# A helical minibinder against a Helicobacter pylori tetratricopeptide repeat protein

The starting design was an 84-residue minibinder that laid helices 3, 4 and 5 against a tetratricopeptide repeat protein from Helicobacter pylori. All structures and effects on binding described here came from calculation rather than experiment.

Target sequence: GVLYQKGEGVEKDLTKAAYFYSKACDLKYGGGCGNLGVLYQKGEGVEKDLTKAAYFYSKACELKESFGCGALAVLYINGQGVEKDLTKADQYISKACKLGDQEACEVLKEK

Starting binder: SLLEKYLKLLKEQPEEFVDVLVQLGKENPDKEPVVEMGANVIFEAVSEGGADEAIEITLRELLKNDPELGKMIIQRVMDKFNAQ

Structure prediction before any mutation:
């Protein structure tokens, strides 16, 4: 019925969003990389792929997007899409803090 | 409509479309109207599909010719996709 008709339009929009975020990321726009990472982590508009999520969060972090650094750290803490590595997680939390993520800074103070 | 005119220009002559945006941005101290118009045209082109090469040229030329304007427009397009 009505619900299925509306669902089709929503999926097409997310696919177009993924396309555009990918182009923005290719052009070194870190916000695009971070947004694309979220889509891969959730499987929205693209097939869920935690390895690709980690890759795009890493790209966002390299481009100075603190969100990407923080998101990547969580993946390393939990071994999601990457091998669990608490040392790398701490490095990315420190980078997020240096880029202005106050929550990341608070995490470092509690260590 | 104005949207249809500029959408056709993006598809057929993306470098000329960028020149129009950059010139309008230079003529106006407030870039918000040109950012919104440029973002609407690009958003529509992406949403229709079938114009991948023209869209890529548009983005590259924007960032090349006026990086500040290009970044504002790209962010606005991302915002439009996030709002859906």

Binder residues V46, L59, I74, V77, M78 and F81 gathered around F20, on one of the target's helices. On one side, binder D52 hydrogen-bonded to target Y19, and binder E56 formed a salt bridge with target K23. Binder L59, R60 and L63 covered target L27, while helix 5 ran past the target's Y21 and its loop residue Y29.

Each mutant was compared with the parent sequence, meaning the best design up to that point.

## The surface around target F20 and L27

L59→R was predicted to be strongly deleterious. In helix 4, the leucine had rested against target F20 and L27, and with arginine no reliable binding mode emerged. Placing a long, charged side chain between two hydrophobic ones probably cost too much, although there was no trustworthy structure to show it.

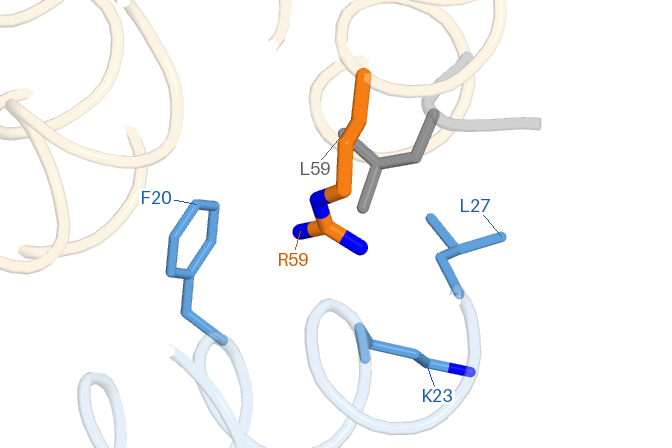
L59→R beside target F20, K23 and L27, with the old side chain gray, the new one orange and target residues blue, as in all close-ups. Each close-up shows one of several predicted models, with close polar atoms joined by dashes; some don't hold up in repeat predictions, and the text doesn't count them.

The helix 5 pair I74→V/M78→I was predicted to stabilize the complex. V74 kept the isoleucine's contacts with target F20 and Y29, while I78 kept the methionine's with F20, Y21 and Y29 but gave up G31. Compact, branched side chains may have fitted these aromatic rings more snugly, though neither change could be credited separately. This mutant became the parent sequence.

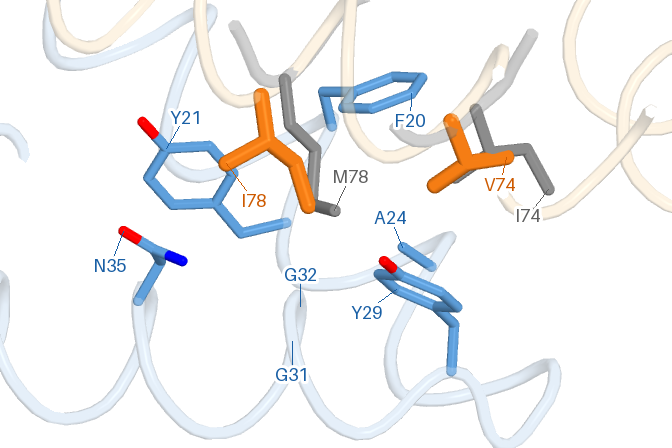
I74→V and M78→I with target F20, Y21, Y29 and neighboring residues.

For R60→K, in helix 4, the prediction was neutral. Lysine lay against target L27 just as arginine had, suggesting that the aliphatic stem they share was enough for that contact. The parent kept R60.

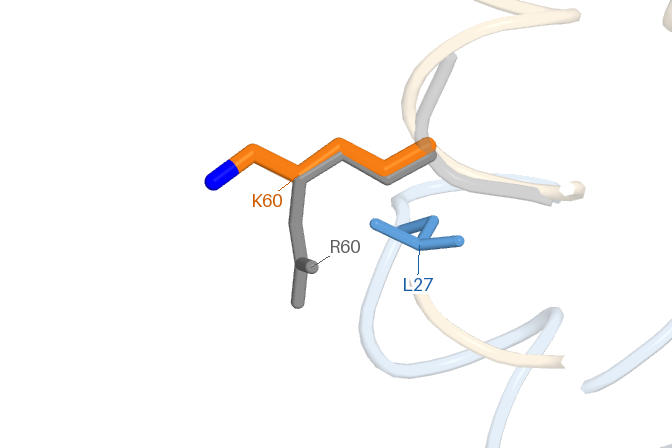
R60→K next to target L27.

V46→I, in helix 3, was predicted to destabilize the complex and was dropped. Isoleucine touched the same target residues as valine, K16, Y19 and F20, but across the interface binder Q75 stopped packing against target Y29. The extra carbon may have nudged the binder out of position, though the local contacts offered no clear explanation.

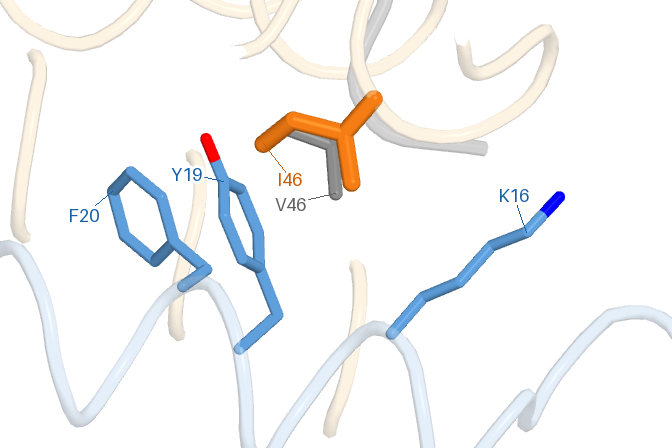
V46→I among target K16, Y19 and F20.

The predicted effect of V77→F was severely deleterious. From helix 5, valine had touched only target F20, and the phenylalanine mutant could not be placed on the target with confidence. With several binder side chains already surrounding F20, there was probably no room for another ring.

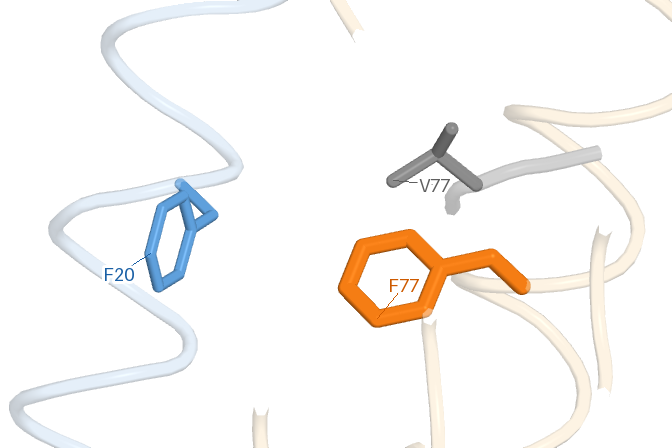
V77→F beside target F20.

## Along the target's K28–Y29 loop

L63→K, in helix 4, was predicted to be beneficial. Leucine had simply leaned on target L27. Lysine instead hydrogen-bonded to the backbone of target K28 and packed against Y29, to which its own backbone also made a hydrogen bond. A flexible chain with a terminal donor plausibly suited this loop, which offered both an aromatic ring and an accessible main chain.

The surroundings shifted too. Binder L59 gained a contact with target K23 and a backbone hydrogen bond to Y29, and binder I42 reached F20. In exchange, binder K71 and Q75 stopped packing on Y29, and Q75 lost its hydrogen bond to it. K63 joined V74 and I78 in the parent sequence.

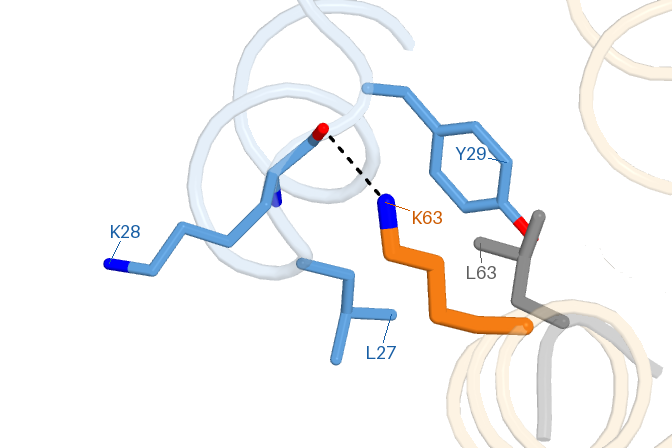
L63→K at target L27, K28 and Y29.

Together, E56→M/V74→F were predicted to destabilize the complex. Methionine packed on target K23 and L27 but could not keep the glutamate's salt bridge to K23. F74 spread beyond F20 and Y29 to target A24, G31 and G32. Although other contacts formed, binder I78 lost target F20, F81 lost K16 and L59 lost K23. The missing charge pair, crowding by the ring, or both could have been responsible, and neither change was kept.

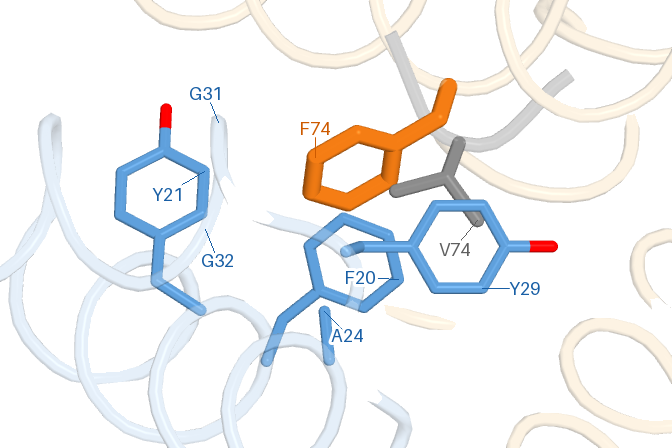
V74→F with target F20, Y21, A24, Y29, G31 and G32.

## The rim of the interface

S47→K, in helix 3, came out neutral in the prediction. Serine had only grazed target K16, and lysine brushed D13 as well without forming a salt bridge. Such loose contact presumably added little, and S47 stayed.

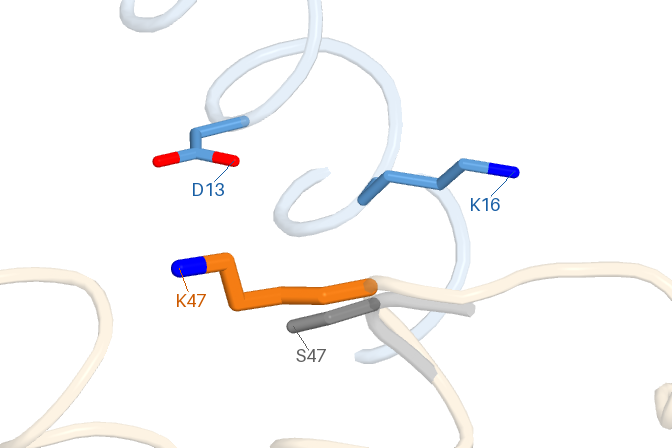
S47→K near target D13 and K16.

The combination K63→R/N82→Y was predicted to be deleterious and was set aside. Arginine preserved the lysine's interactions with the target loop, adding a hydrogen bond to the L27 backbone and packing against K28. In helix 5, however, N82 had by now been hydrogen-bonding to both target Y21 and N35, and tyrosine hardly reached either. Losing those bonds was the more visible cost, but the two changes were never separated.

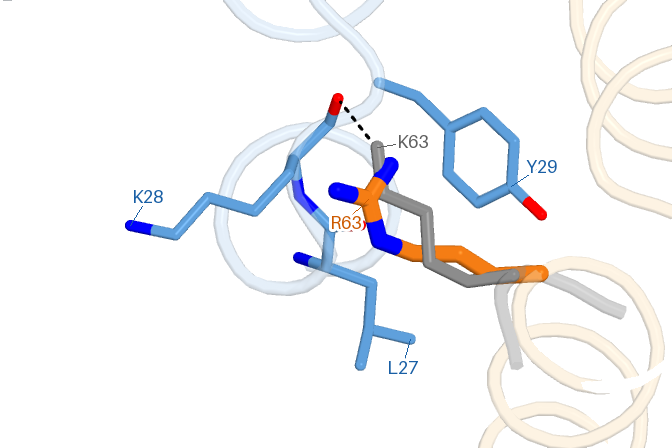
K63→R at target L27, K28 and Y29.

Q75→R was predicted to leave the stability of the complex about the same. This helix 5 glutamine, no longer engaged with target Y29, only skimmed G31, and arginine did likewise. The added charge apparently found no partner, and the parent was retained.

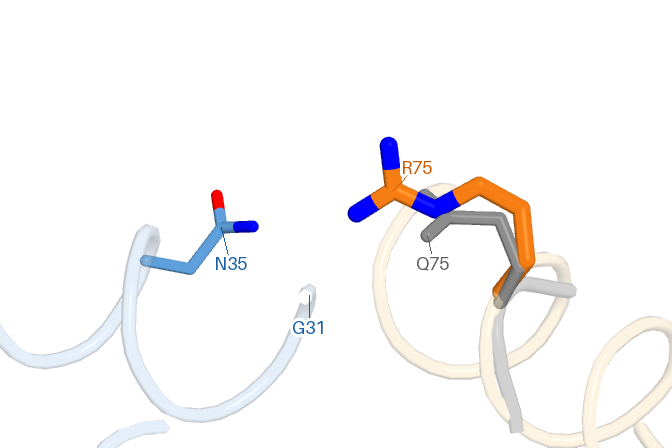
Q75→R near target G31 and N35.

In helix 4, I55→V was also predicted to be neutral. A marginal contact with target Y19 gave way to an equally marginal one with F20, so the deleted carbon had probably been doing little at the interface. I55 remained.

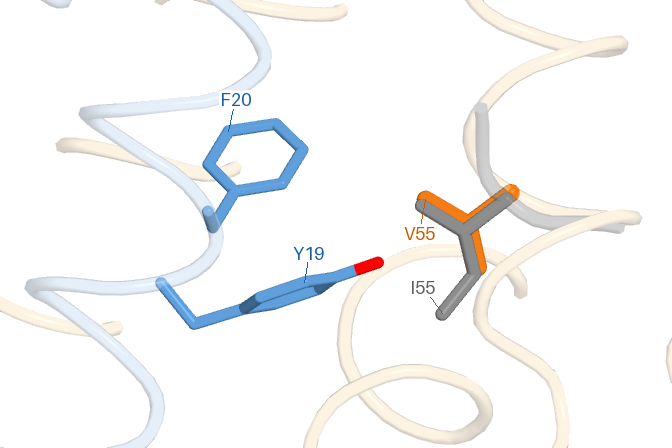
I55→V near target Y19 and F20.

## Side chains facing target F20 and Y29

L59→D/K71→F was predicted to destabilize the complex greatly. In the parent, L59 packed against target F20, K23 and L27, and K71, in helix 5, formed a salt bridge with target E65. The mutant yielded no dependable pose. A carboxylate on the hydrophobic patch would have been costly, as arginine seemed to be, but the removal of K71's charge may also have contributed.

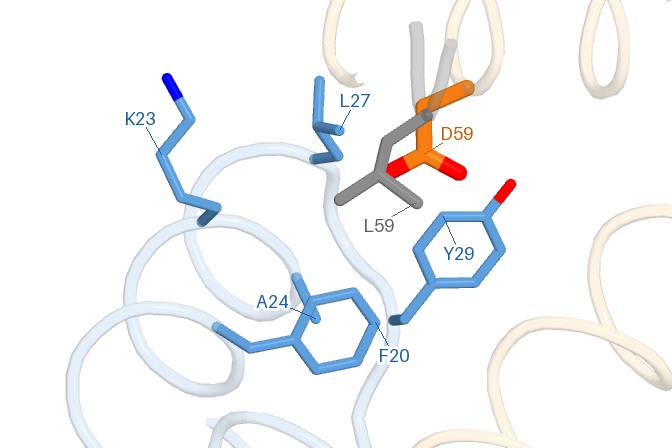
L59→D with target F20, K23, A24, L27 and Y29.

With V46→L/V74→A, the predicted effect was deleterious. L46 still packed on target Y19 and F20, but traded its packing on K16 for a backbone hydrogen bond. A74 touched Y29 and no longer reached F20. Binder I42 also left F20, and L59 lost its K23 contact and its bond to Y29. New contacts from binder E56 to target Y19 and from K71 to Y29 evidently did not compensate. Thinner coverage of F20 was a plausible cause, though it could not be assigned to one change, and both valines stayed.

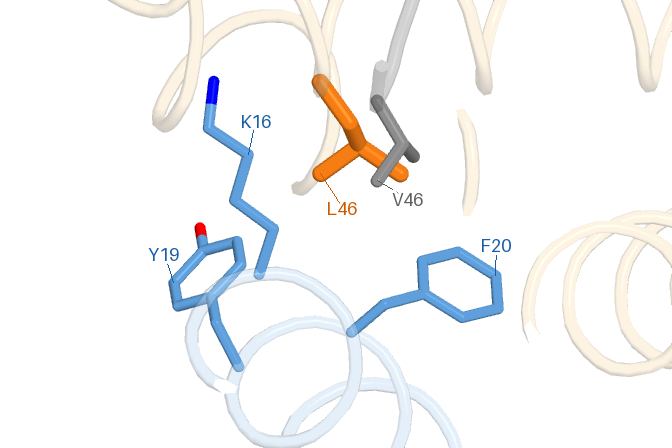
V46→L among target K16, Y19 and F20.

On its own, L59→Y was predicted to be highly deleterious. Tyrosine kept the backbone hydrogen bond to target Y29, but packed on A24 in place of F20, K23 and L27. Binder I42, V74 and V77 all lost F20, which D52 and I55 now touched instead. The bulky ring appeared to have rearranged the whole cluster. Taken with the charged variants, this suggested that position 59 needed both the size and the nonpolar character of leucine.

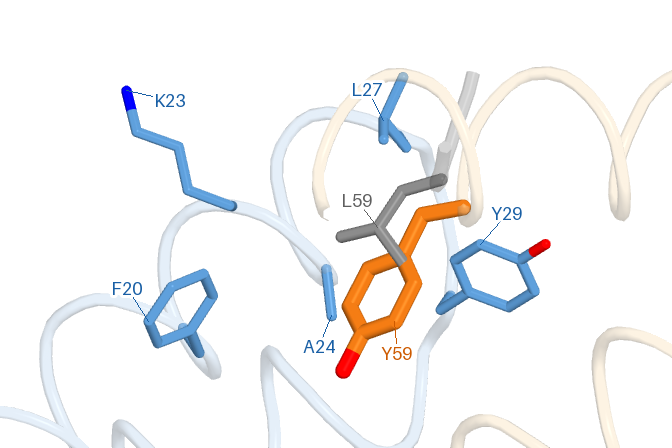
L59→Y with target F20, K23, A24, L27 and Y29.

## The target's K16 edge and binder position 74

G49→A, in the loop between helices 3 and 4, was neutral according to the prediction. Glycine had been at the limit of contact with target K16, and alanine made no persistent contact. Nearby, binder S47 gained a hydrogen bond to K16 without evident benefit, so the parent kept its glycine.

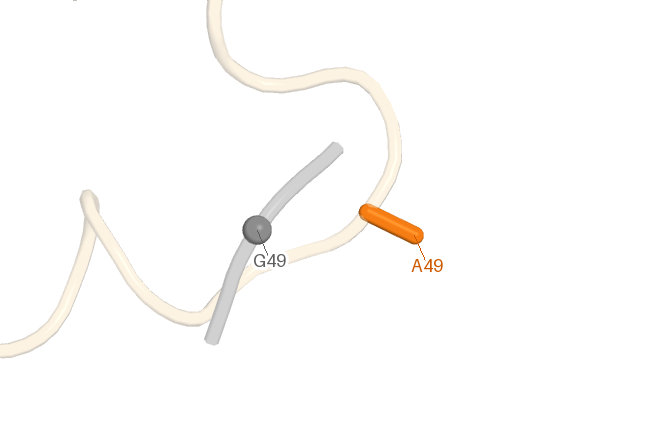
G49→A, with the old binder superimposed on the new pose and no target residue close enough to draw.

V74→Y was predicted to destabilize the complex severely. Valine had bridged target F20 and Y29, whereas tyrosine held only Y29. Binder I42 came off F20, and L59 lost both target K23 and its backbone bond to Y29. The same losses had accompanied the mutant containing A74, consistent with a position that needed enough bulk to reach F20 but accommodated an aromatic ring poorly.

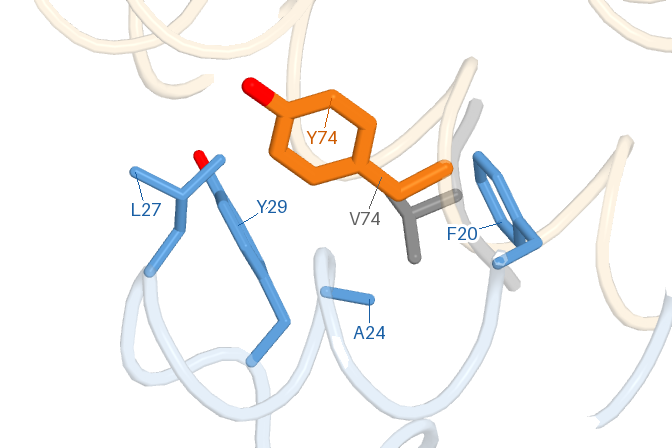
V74→Y with target F20, A24, L27 and Y29.

S47→Q had no clear predicted effect on stability and was not adopted. Like lysine before it, glutamine made only glancing contact with target D13 and K16. Binder V46 gained a backbone hydrogen bond to K16, but extra bonds at this probably solvent-exposed edge seemed to count for little.

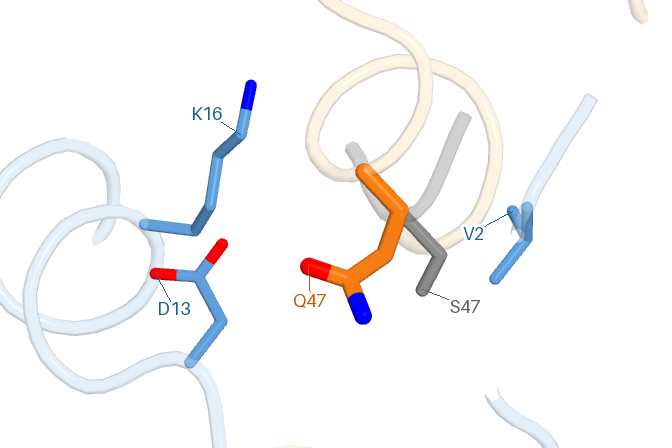
S47→Q near target V2, D13 and K16.

E48→A, in helix 3, was predicted to be neutral. The glutamate had scarcely met target K16, and alanine had no lasting contact with the target. Despite their opposite charges, E48 and K16 had apparently not been a useful pair, and the parent was left unchanged.

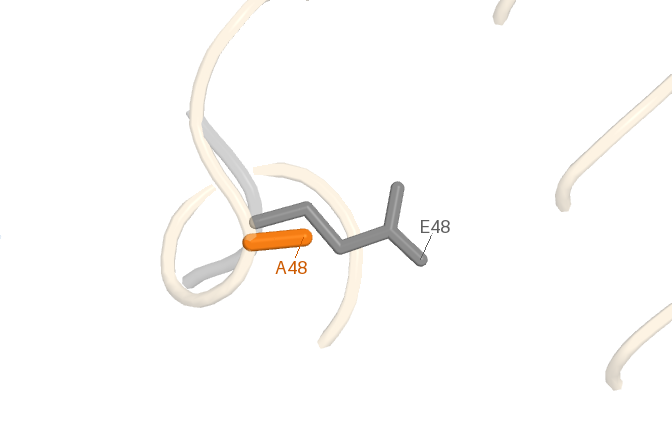
E48→A, with no target residue near enough to be shown.

## What this target wants from a binder

The best design carried L63→K/I74→V/M78→I. It was predicted to form a more stable complex than the starting design, and its interface was modelled with confidence.

Final binder: SLLEKYLKLLKEQPEEFVDVLVQLGKENPDKEPVVEMGANVIFEAVSEGGADEAIEITLRELKKNDPELGKMIVQRVIDKFNAQ

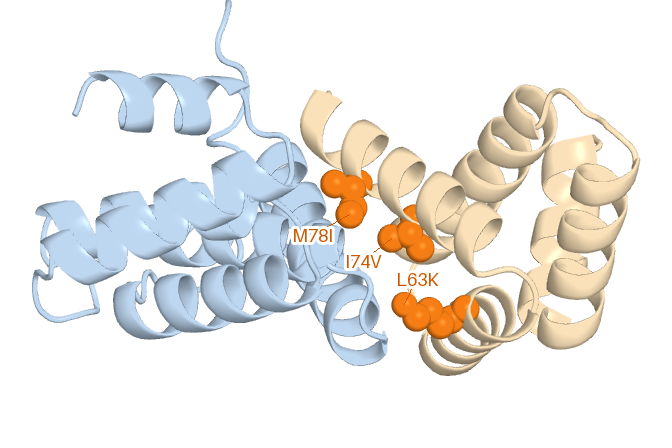
The final complex, with the target pale blue, the binder pale orange and side chains that differ from the start as orange spheres.

Above all, the predictions favored a closely fitted hydrophobic cup around target F20, built from binder I42, V46, L59, V74, V77, I78 and F81. They preferred leucine at 59, valine at 46 and 77, and valine at 74 paired with isoleucine at 78. The things to avoid were a charge at 59, aromatic rings at 59, 74 or 77, and even modest enlargement at 46.

Around that cup, the predictions favored lysine over leucine at 63, where it could pack on target Y29 and hydrogen-bond to the loop backbone. The best design also paired binder E56 with target K23, K71 with E65, and N82 with Y21 and N35. Mutants lacking these polar side chains fared worse in the predictions, though each carried a second change, so keeping them was prudent rather than proven necessary.

Binder positions 47, 48, 49, 55, 60 and 75 tolerated the substitutions tried without predicted gain. What the models favored was the fit around target F20 and the Y29 loop, more than additional contacts at the rim.